The target is the bacterial protein Lmo2182.

Target sequence: MEVRDVNFSYNGTDAILKNVSFTIQKNKINTIVGPNGSGKSTLLEILARLLSPNSGDVLLEGKSIFEWKAKEFAQNVAIVHQSNVLPNELMVKELLYFGRLPYKNWRMTRTKEDDLAVERALMQTELTEKAEKFVDSLSGGERQRVFIATALVQDTPILLLDEPTTFLDMYFQLEILELVKRLNQEENLTIVMILHDLNQALMYSDHLIVMKNGEVVAKGEPEELLTTDLIAETYGVVADVLNDANNGKYIVPQRRKEF

Starting nanobody (VHH), numbered sequentially rather than by an antibody scheme: QVQLQESGGGLVQAGGSLRLSCTTSGRTDLIYILSWFRQAPGEEREFVGAISWEDGSTYYADSVKGRFTISRDNAKNTFYLQMNSLKTEDTAVYYCAAALNFGAAFSTEYYAYWGQGTQVTVSS

The two are predicted to dock like this:
């Protein structure tokens, strides 16, 4: 997936994205980081074809994602939103079957293939015993895994995750990130996710895309890219970049940068 | 970009009928799903029904199934919500919305393009 000179504004005057260009690394964990208001979620929605850019393009296999048939695109790219609102109360199993719709018309006739995809996704996300529970009765961490499972049932090579750890405590944040890493390693998925925590980005990412003010300001290997200078320039924070013998580089924020 | 404009809202007596229209313009060739949502005062937006732009298949919330019908007129780039047997509980601002990609049709986060809304009031 290649992003070429993407520009976007909701109102035509306040630019949200400004000449954004980069390439998603196939079969890798690609993480987008940057301060709030840098355009990260808007960019992810354009990659998911939920928004169209004002100019520029996004290519998948050399073809504009806006020239793909919608069902065909949905067989290649799935997204998990930061916030998932349901209009009606649904059981976990019912929600997962909606992930099969790109392979069906509106009349969902359950096939053996659909049942296997749902069962596999439940196992991968450790939700098999919750399949007949209502989604609203689950913890926040369990609900997040359900939405990931729905995207897994869609059976796509590319998975987009919009802040998948936000609003979770530390235990469930690690649970989600460990799941994402297993999916990349075991299923060879291409992952594109938005994270706020730079230490999580260091631990769980193969490639980093740093955004500020609607622009890509840096991209590359997380351990090479995340320096004291980059953190100060991008986030306005003075931070120590330290090394742990077992875990490598990590970041300790100290104070706001004086101007 | 895709633009949407609703019309046809108003006041109607319980048991009556009303037809809402949504006119689409701009990059309408990108539209995958068109939907109606509604919002009562102090409540979240609620899914009403959807139509697939490609094959014309329709889908409805259980609360309106059998009473509401979605149809479209491709020549006018317009789709309709026919509301029959209206109840006071159907009083809301009605929104049309367009999605460019597949997703859970009842989920608002999959719709990037919204109309401004039209008021429907059902009196007893």
């Amino acid at each position: 997936m290649e992003v070429r000179d993407v520009n976007f504004s909701y109102n035509g005057t306040d630019a949200i994205l400004k000449n954004v260009s980069f390439t998603i690394q196939k079969n890798k964990i690609n993480t987008i980081v940057g301060p709030n208001g840098s355009g990260k979620s808007t960019l992810l929605e354009i990659l998911a074809r939920l928004l169209s850019p004002n100019s520029g393009d996004v290519l998948l296999e050399g073809k504009s994602i806006f020239e793909w048939k919608a069902k065909e695109f949905a067989q290649n790219v799935a997204i998990v939103h930061q916030s998932n609102v349901l209009p009606n109360e649904l059981m976990v199993k019912e929600l997962l079957y909606f992930g099969r719709l790109p392979y069906k018309n509106w009349r969902m006739t359950r096939t053996k293939e659909d049942d296997l995809a749902v069962e596999r996704a439940l196992m991968q996300t450790e939700l098999t015993e919750k399949a007949e529970k209502f989604v609203d009765s689950l913890s926040g961490g369990e609900r997040q895994r359900v939405f990931i499972a729905t995207a897994l049932v869609q059976d796509t090579p590319i998975l987009l995750l919009d802040e998948p750890t936000t609003f979770l405590d530390m235990y469930f944040q690690l649970e989600i990130l460990e799941l994402v890493k297993r999916l990349n390693q075991e299923e060879n998925l291409t992952i594109v996710m938005i994270l706020h925590d730079l230490n999580q980005a260091l631990m769980y990412s193969d490639h980093l895309i740093v955004m500020k003010n609607g622009e890509v300001v840096a991209k590359g290997e997380p351990e090479e890219l995340l320096t004291t200078d980059l953190i100060a320039e991008t986030y306005g924070v003075v931070a120590d970049v330290l090394n742990d013998a077992n875990n490598g580089k990590y970041i300790v924020p100290q104070r706001r940068k004086e101007f | 970009q895709v633009q949407l404009q609703e019309s046809g809202g108003g006041l109607v007596q319980a048991g009556g009928s009303l037809r809402l229209s949504c006119t689409t313009s701009g990059r309408t060739d990108l539209i995958y799903i068109l939907s109606w949502f509604r919002q009562a005062p102090g409540e979240e937006r609620e899914f009403v029904g959807a139509i697939s732009w490609e094959d014309g298949s329709t889908y409805y919330a259980d609360s309106v199934k059998g009473r509401f019908t979605i149809s479209r007129d491709n020549a006018k780039n317009t789709f309709y919500l026919q509301m029959n047997s209206l109840k006071t509980e159907d009083t809301a601002v009605y929104y049309c919305a367009a999605a460019l990609n597949f997703g859970a049709a009842f989920s608002t986060e999959y719709y990037a393009y919204w109309g401004q809304g039209t008021q429907v009031t059902v009196s007893s």

All structures and binding outcomes here come from prediction, and none has been measured.

Following p.Ala105Pro in the binder's CDR3, the complex is predicted to be far more stable. Ala105 has no consistent partner, whereas proline rests against the target's Trp106. Proline rings pair well with aromatic faces and also restrict the backbone, so better packing, a stiffer loop or both may account for the gain. This candidate becomes the template, the best design so far, on which further mutations are made and against which they are judged.

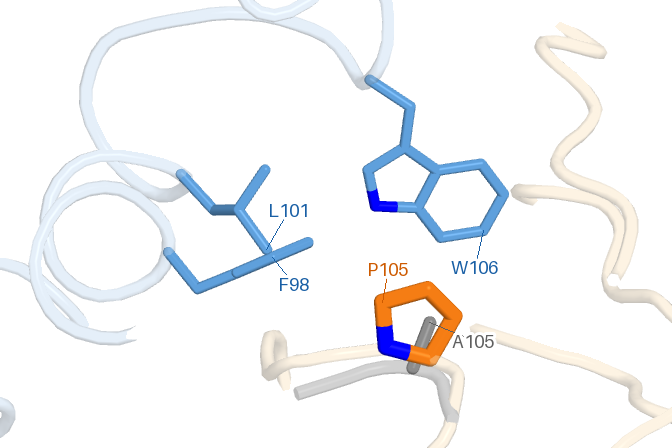
Binder mutation p.Ala105Pro, with the old side chain in gray, the new one in orange and target residues Phe98, Leu101 and Trp106 in blue. The close-ups each come from a single predicted structure, whose polar contacts are dashed; the text goes by what most predictions agree on, which may be fewer bonds.

Variant p.Phe102Ala, in CDR3, is modelled as equivalent to the template and is not kept. Phenylalanine lies against the target's Lys71, Leu101 and Pro102, while alanine reaches only Pro102. Contacts gained elsewhere, such as binder Tyr32 with target Lys71, may offset the missing ring.

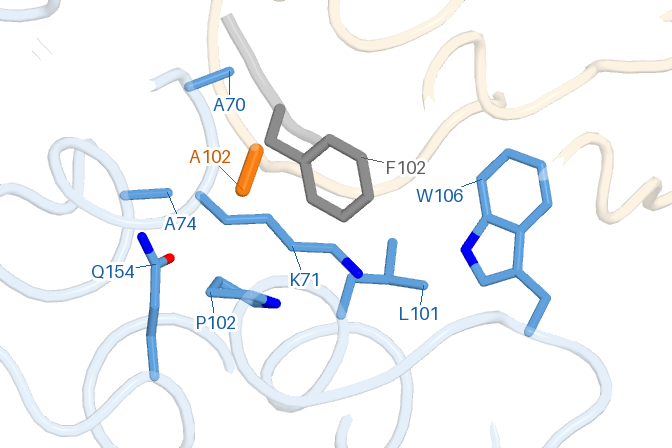
Mutation p.Phe102Ala among target residues including Lys71, Leu101 and Pro102.

Carrying p.Tyr59Phe in CDR2, the nanobody is expected to bind much like the template, which stays unchanged. Both rings meet the target's Trp106, and phenylalanine also touches target Phe98. The tyrosine hydroxyl seems to contribute little.

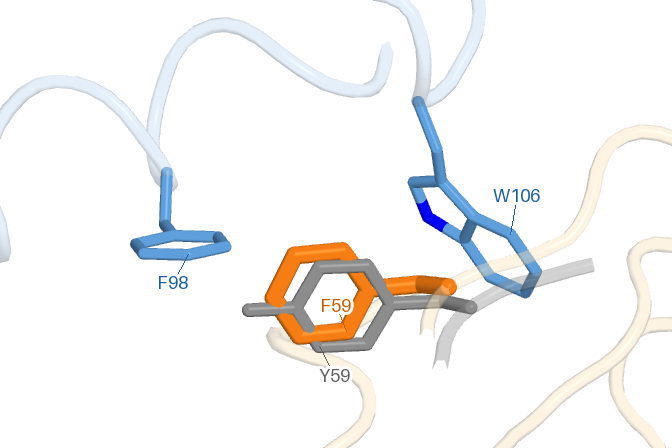
Mutation p.Tyr59Phe beside target Phe98 and Trp106.

After p.Thr58Leu in CDR2, the computed complex is about equally stable, and the template keeps threonine. Either side chain only grazes the target's Trp106, so the added hydrophobic bulk probably finds little to bury itself against.

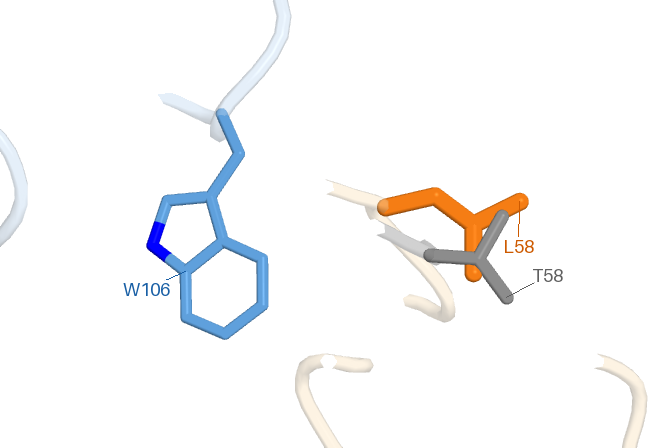
Mutation p.Thr58Leu with target Trp106.

The CDR3 variant p.Asn101Thr behaves in prediction much as the template does and is set aside. Asn101 hydrogen-bonds to the backbone of target Ala48 and sits against target Phe73. Threonine exchanges these for contact with target Arg49, which suggests that the hydrogen bond is dispensable in this template.

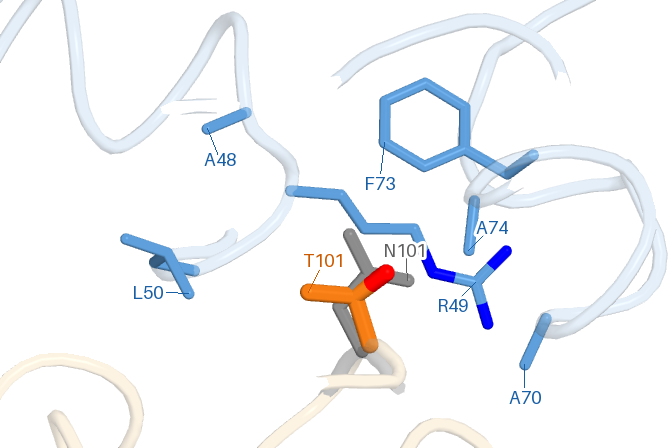
Mutation p.Asn101Thr near target residues including Ala48, Arg49 and Phe73.

With p.Glu109Thr in CDR3, predicted binding is about the same, so glutamate stays. Both residues lean on the target's His81, a contact that apparently needs neither the negative charge nor the longer side chain.

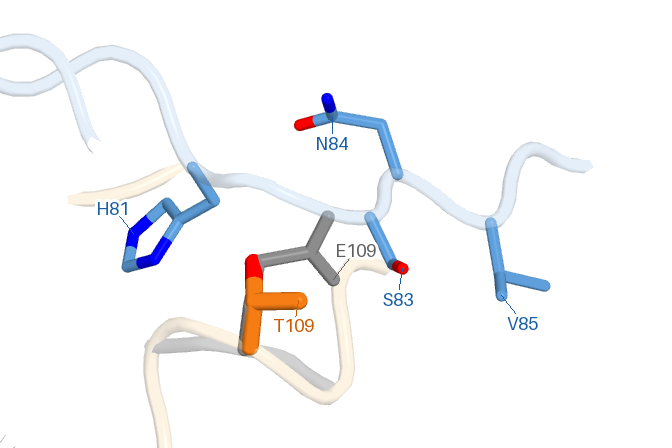
Mutation p.Glu109Thr with target His81, Ser83, Asn84 and Val85.

Following p.Asn101Ala, the modelled complex is about as stable as before, and the template stands. Like threonine, alanine gives up the hydrogen bond to target Ala48 and the contact with Phe73, touching the target's Arg49 instead. Even a minimal side chain appears sufficient at this CDR3 position.

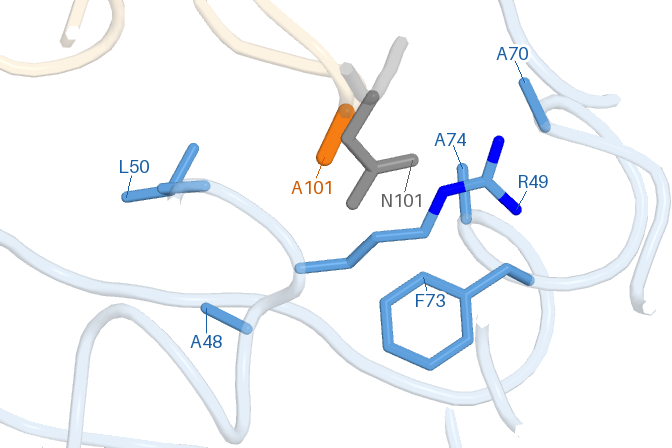
Mutation p.Asn101Ala with nearby target residues, among them Ala48, Arg49 and Phe73.

Variant p.Phe106Ile, in CDR3, is computed to be on a par with the template and is not carried forward. Phenylalanine contacts the target's Pro87 and Phe98, and isoleucine adds Leu86 and Leu90 to these. This hydrophobic patch seems to accept an aromatic or a branched aliphatic group, with no evident reward for the wider contact.

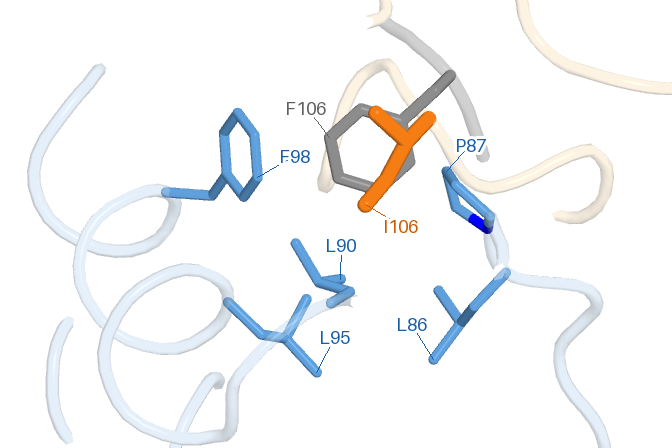
Mutation p.Phe106Ile with target Leu86, Pro87, Leu90, Leu95 and Phe98.

Carrying p.Phe102Tyr, the binder has roughly the predicted strength of the template, which retains phenylalanine. Tyrosine preserves this CDR3 residue's contacts with target Lys71, Leu101 and Pro102, and both touches and hydrogen-bonds to target Trp106. The new bond may only repay the cost of taking the hydroxyl out of water.

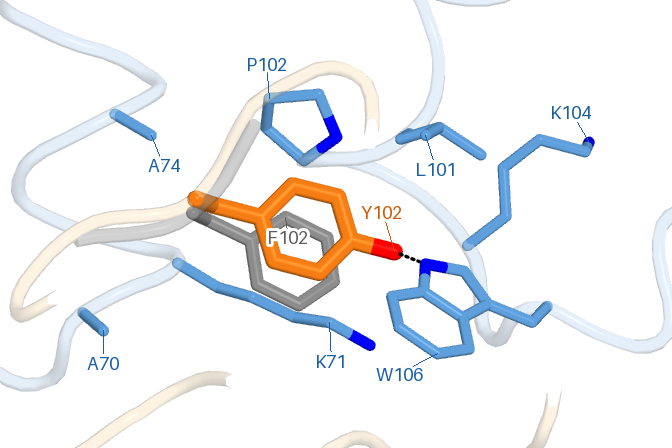
Mutation p.Phe102Tyr among target residues including Lys71, Leu101, Pro102 and Trp106.

After p.Phe102Gln, the predicted stability of the complex is essentially unchanged, and so is the template. Glutamine still meets target Leu101 and Pro102 but trades Lys71 for Ala74. Together with alanine and tyrosine, it suggests that binder position 102 tolerates a range of sizes and polarities.

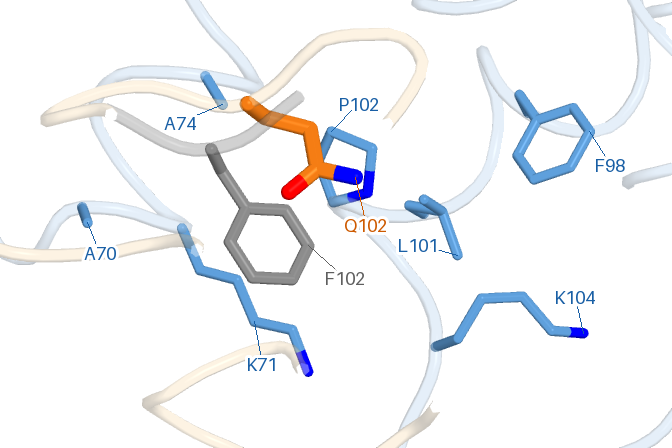
Mutation p.Phe102Gln near target residues including Lys71, Ala74, Leu101 and Pro102.

Variant p.Tyr110Asn, in CDR3, is modelled as a binder comparable to the template and is not adopted. The tyrosine ring lies against target Leu50 and His81, which the shorter asparagine scarcely reaches. The contacts do not clearly explain why this loss is tolerated.

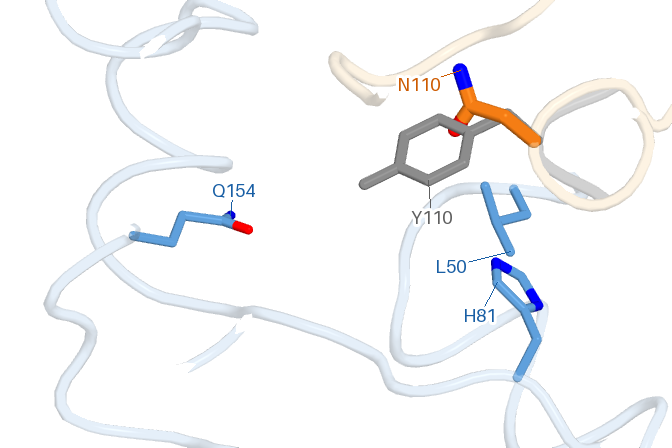
Mutation p.Tyr110Asn with target Leu50, His81 and Gln154.

Carrying p.Asp55Arg in CDR2, the nanobody is predicted to bind more weakly than the template. Aspartate only brushes target Asn105. Arginine extends along the target's Lys71, Lys104, Asn105 and Trp106 and hydrogen-bonds to the Lys104 backbone, but it brings its positive charge close to that of Lys71. Meanwhile, binder Ile33, Ala50 and Ser52 lose contact with target Trp106. Repulsion and the disturbed packing plausibly outweigh the new contacts, and the template keeps aspartate.

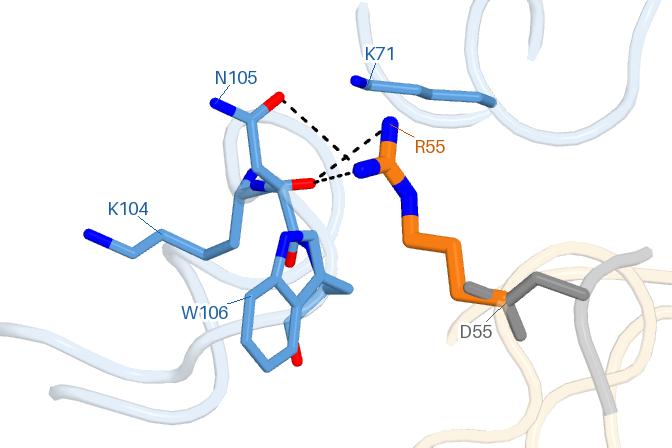
Mutation p.Asp55Arg with target Lys71, Lys104, Asn105 and Trp106.

Following p.Ser52Leu in CDR2, the complex is computed to be more stable. Serine touches only the target's Trp106, whereas leucine also reaches Leu101 and Asn105, probably burying more nonpolar surface beside the tryptophan. Changes in the binder's CDR1 may contribute too: Arg27 gains a hydrogen bond to the backbone of target Phe66, and the binder's Leu30 backbone gains one to target Arg49. Some contacts lapse, including that of binder Ile33 with target Trp106. This candidate, which also carries p.Ala105Pro, becomes the template.

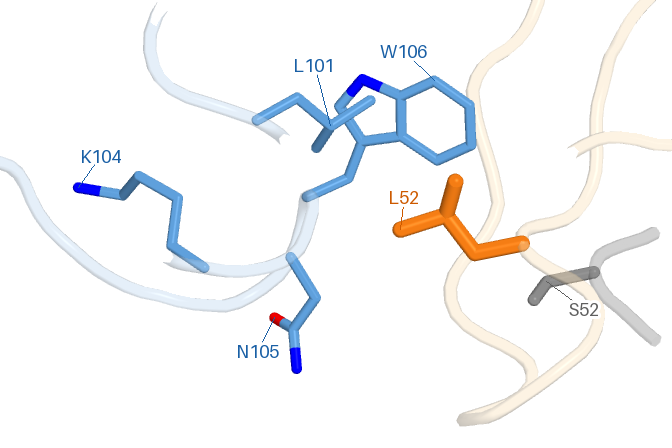
Mutation p.Ser52Leu with target Leu101, Lys104, Asn105 and Trp106.

Variant p.Ala104Leu, in CDR3, behaves in prediction as an improved binder. Alanine makes no lasting contact, while leucine settles against Leu95, Phe98 and Phe147 on the target's helices. With no contacts changing elsewhere, the likely explanation is that leucine covers a hydrophobic surface that alanine is too short to reach. The mutation joins the template.

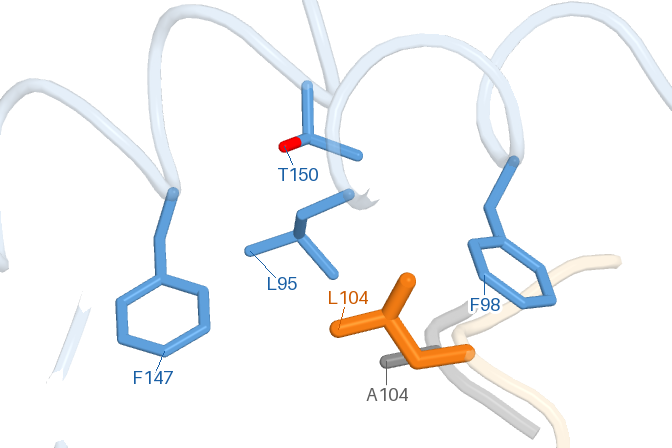
Mutation p.Ala104Leu with target Leu95, Phe98, Phe147 and Thr150.

With p.Asn101Met in CDR3, the binder is expected to be far weaker than the template. In this template, Asn101 hydrogen-bonds to the backbones of target Ala48 and Val77 and touches Phe73. Methionine spreads across the target's Ala48, Arg49, Leu50, Phe73 and Ile79 without those bonds, and the backbone of binder Glu109 loses its hydrogen bond to target His81. Threonine and alanine also lack the amide yet are tolerated, so methionine's bulk may be displacing the loop. Those candidates come from an earlier template without the Val77 bond, however, so the amide may also matter more here. Asparagine is retained.

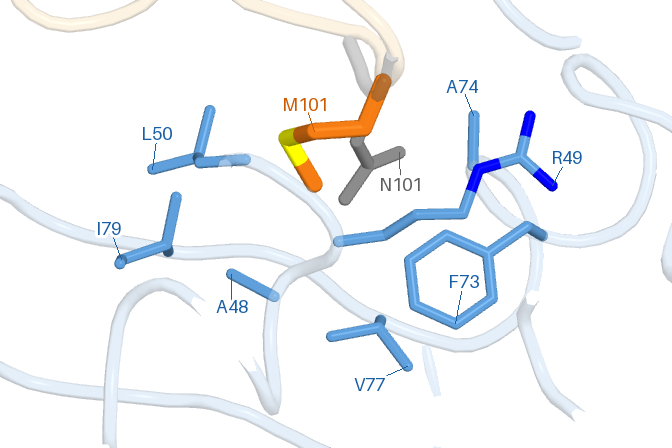
Mutation p.Asn101Met among target residues including Ala48, Phe73, Val77 and Ile79.

The best design of the series is p.Ser52Leu/p.Ala104Leu/p.Ala105Pro. It is predicted to bind far better than the starting nanobody, and its interface is modelled with confidence.

Its sequence: QVQLQESGGGLVQAGGSLRLSCTTSGRTDLIYILSWFRQAPGEEREFVGAILWEDGSTYYADSVKGRFTISRDNAKNTFYLQMNSLKTEDTAVYYCAAALNFGLPFSTEYYAYWGQGTQVTVSS

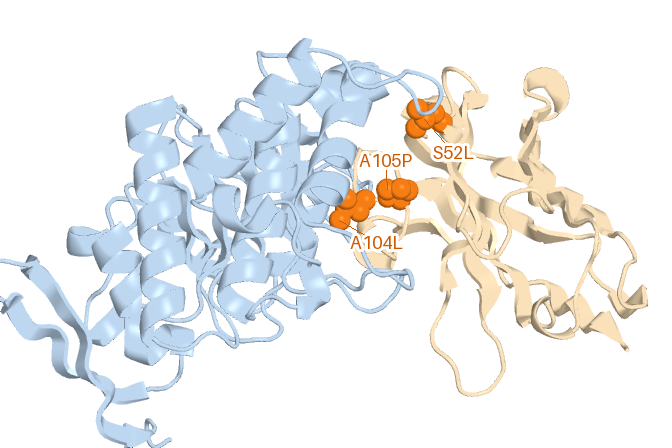
The whole final complex, with the target in pale blue, the binder in pale orange and the side chains that differ from the start as orange spheres.

Against Lmo2182, the predictions favor nonpolar side chains that fit around the target's Trp106 and the helical surface of Leu95, Phe98, Leu101 and Phe147. On the binder, this means proline at 105, which gives the largest predicted gain, and leucine at 52 and 104. Alongside them, tyrosine or phenylalanine serves at binder position 59, and phenylalanine or isoleucine at 106. Binder positions 58, 102, 109 and 110 accept the substitutions tried without clear benefit. At binder position 101, the predictions favor a compact residue, with asparagine able to hydrogen-bond to the target backbone. They disfavor a long methionine there, and an arginine at 55 near the target's Lys71, even though each touches more of the target than the residue it replaces.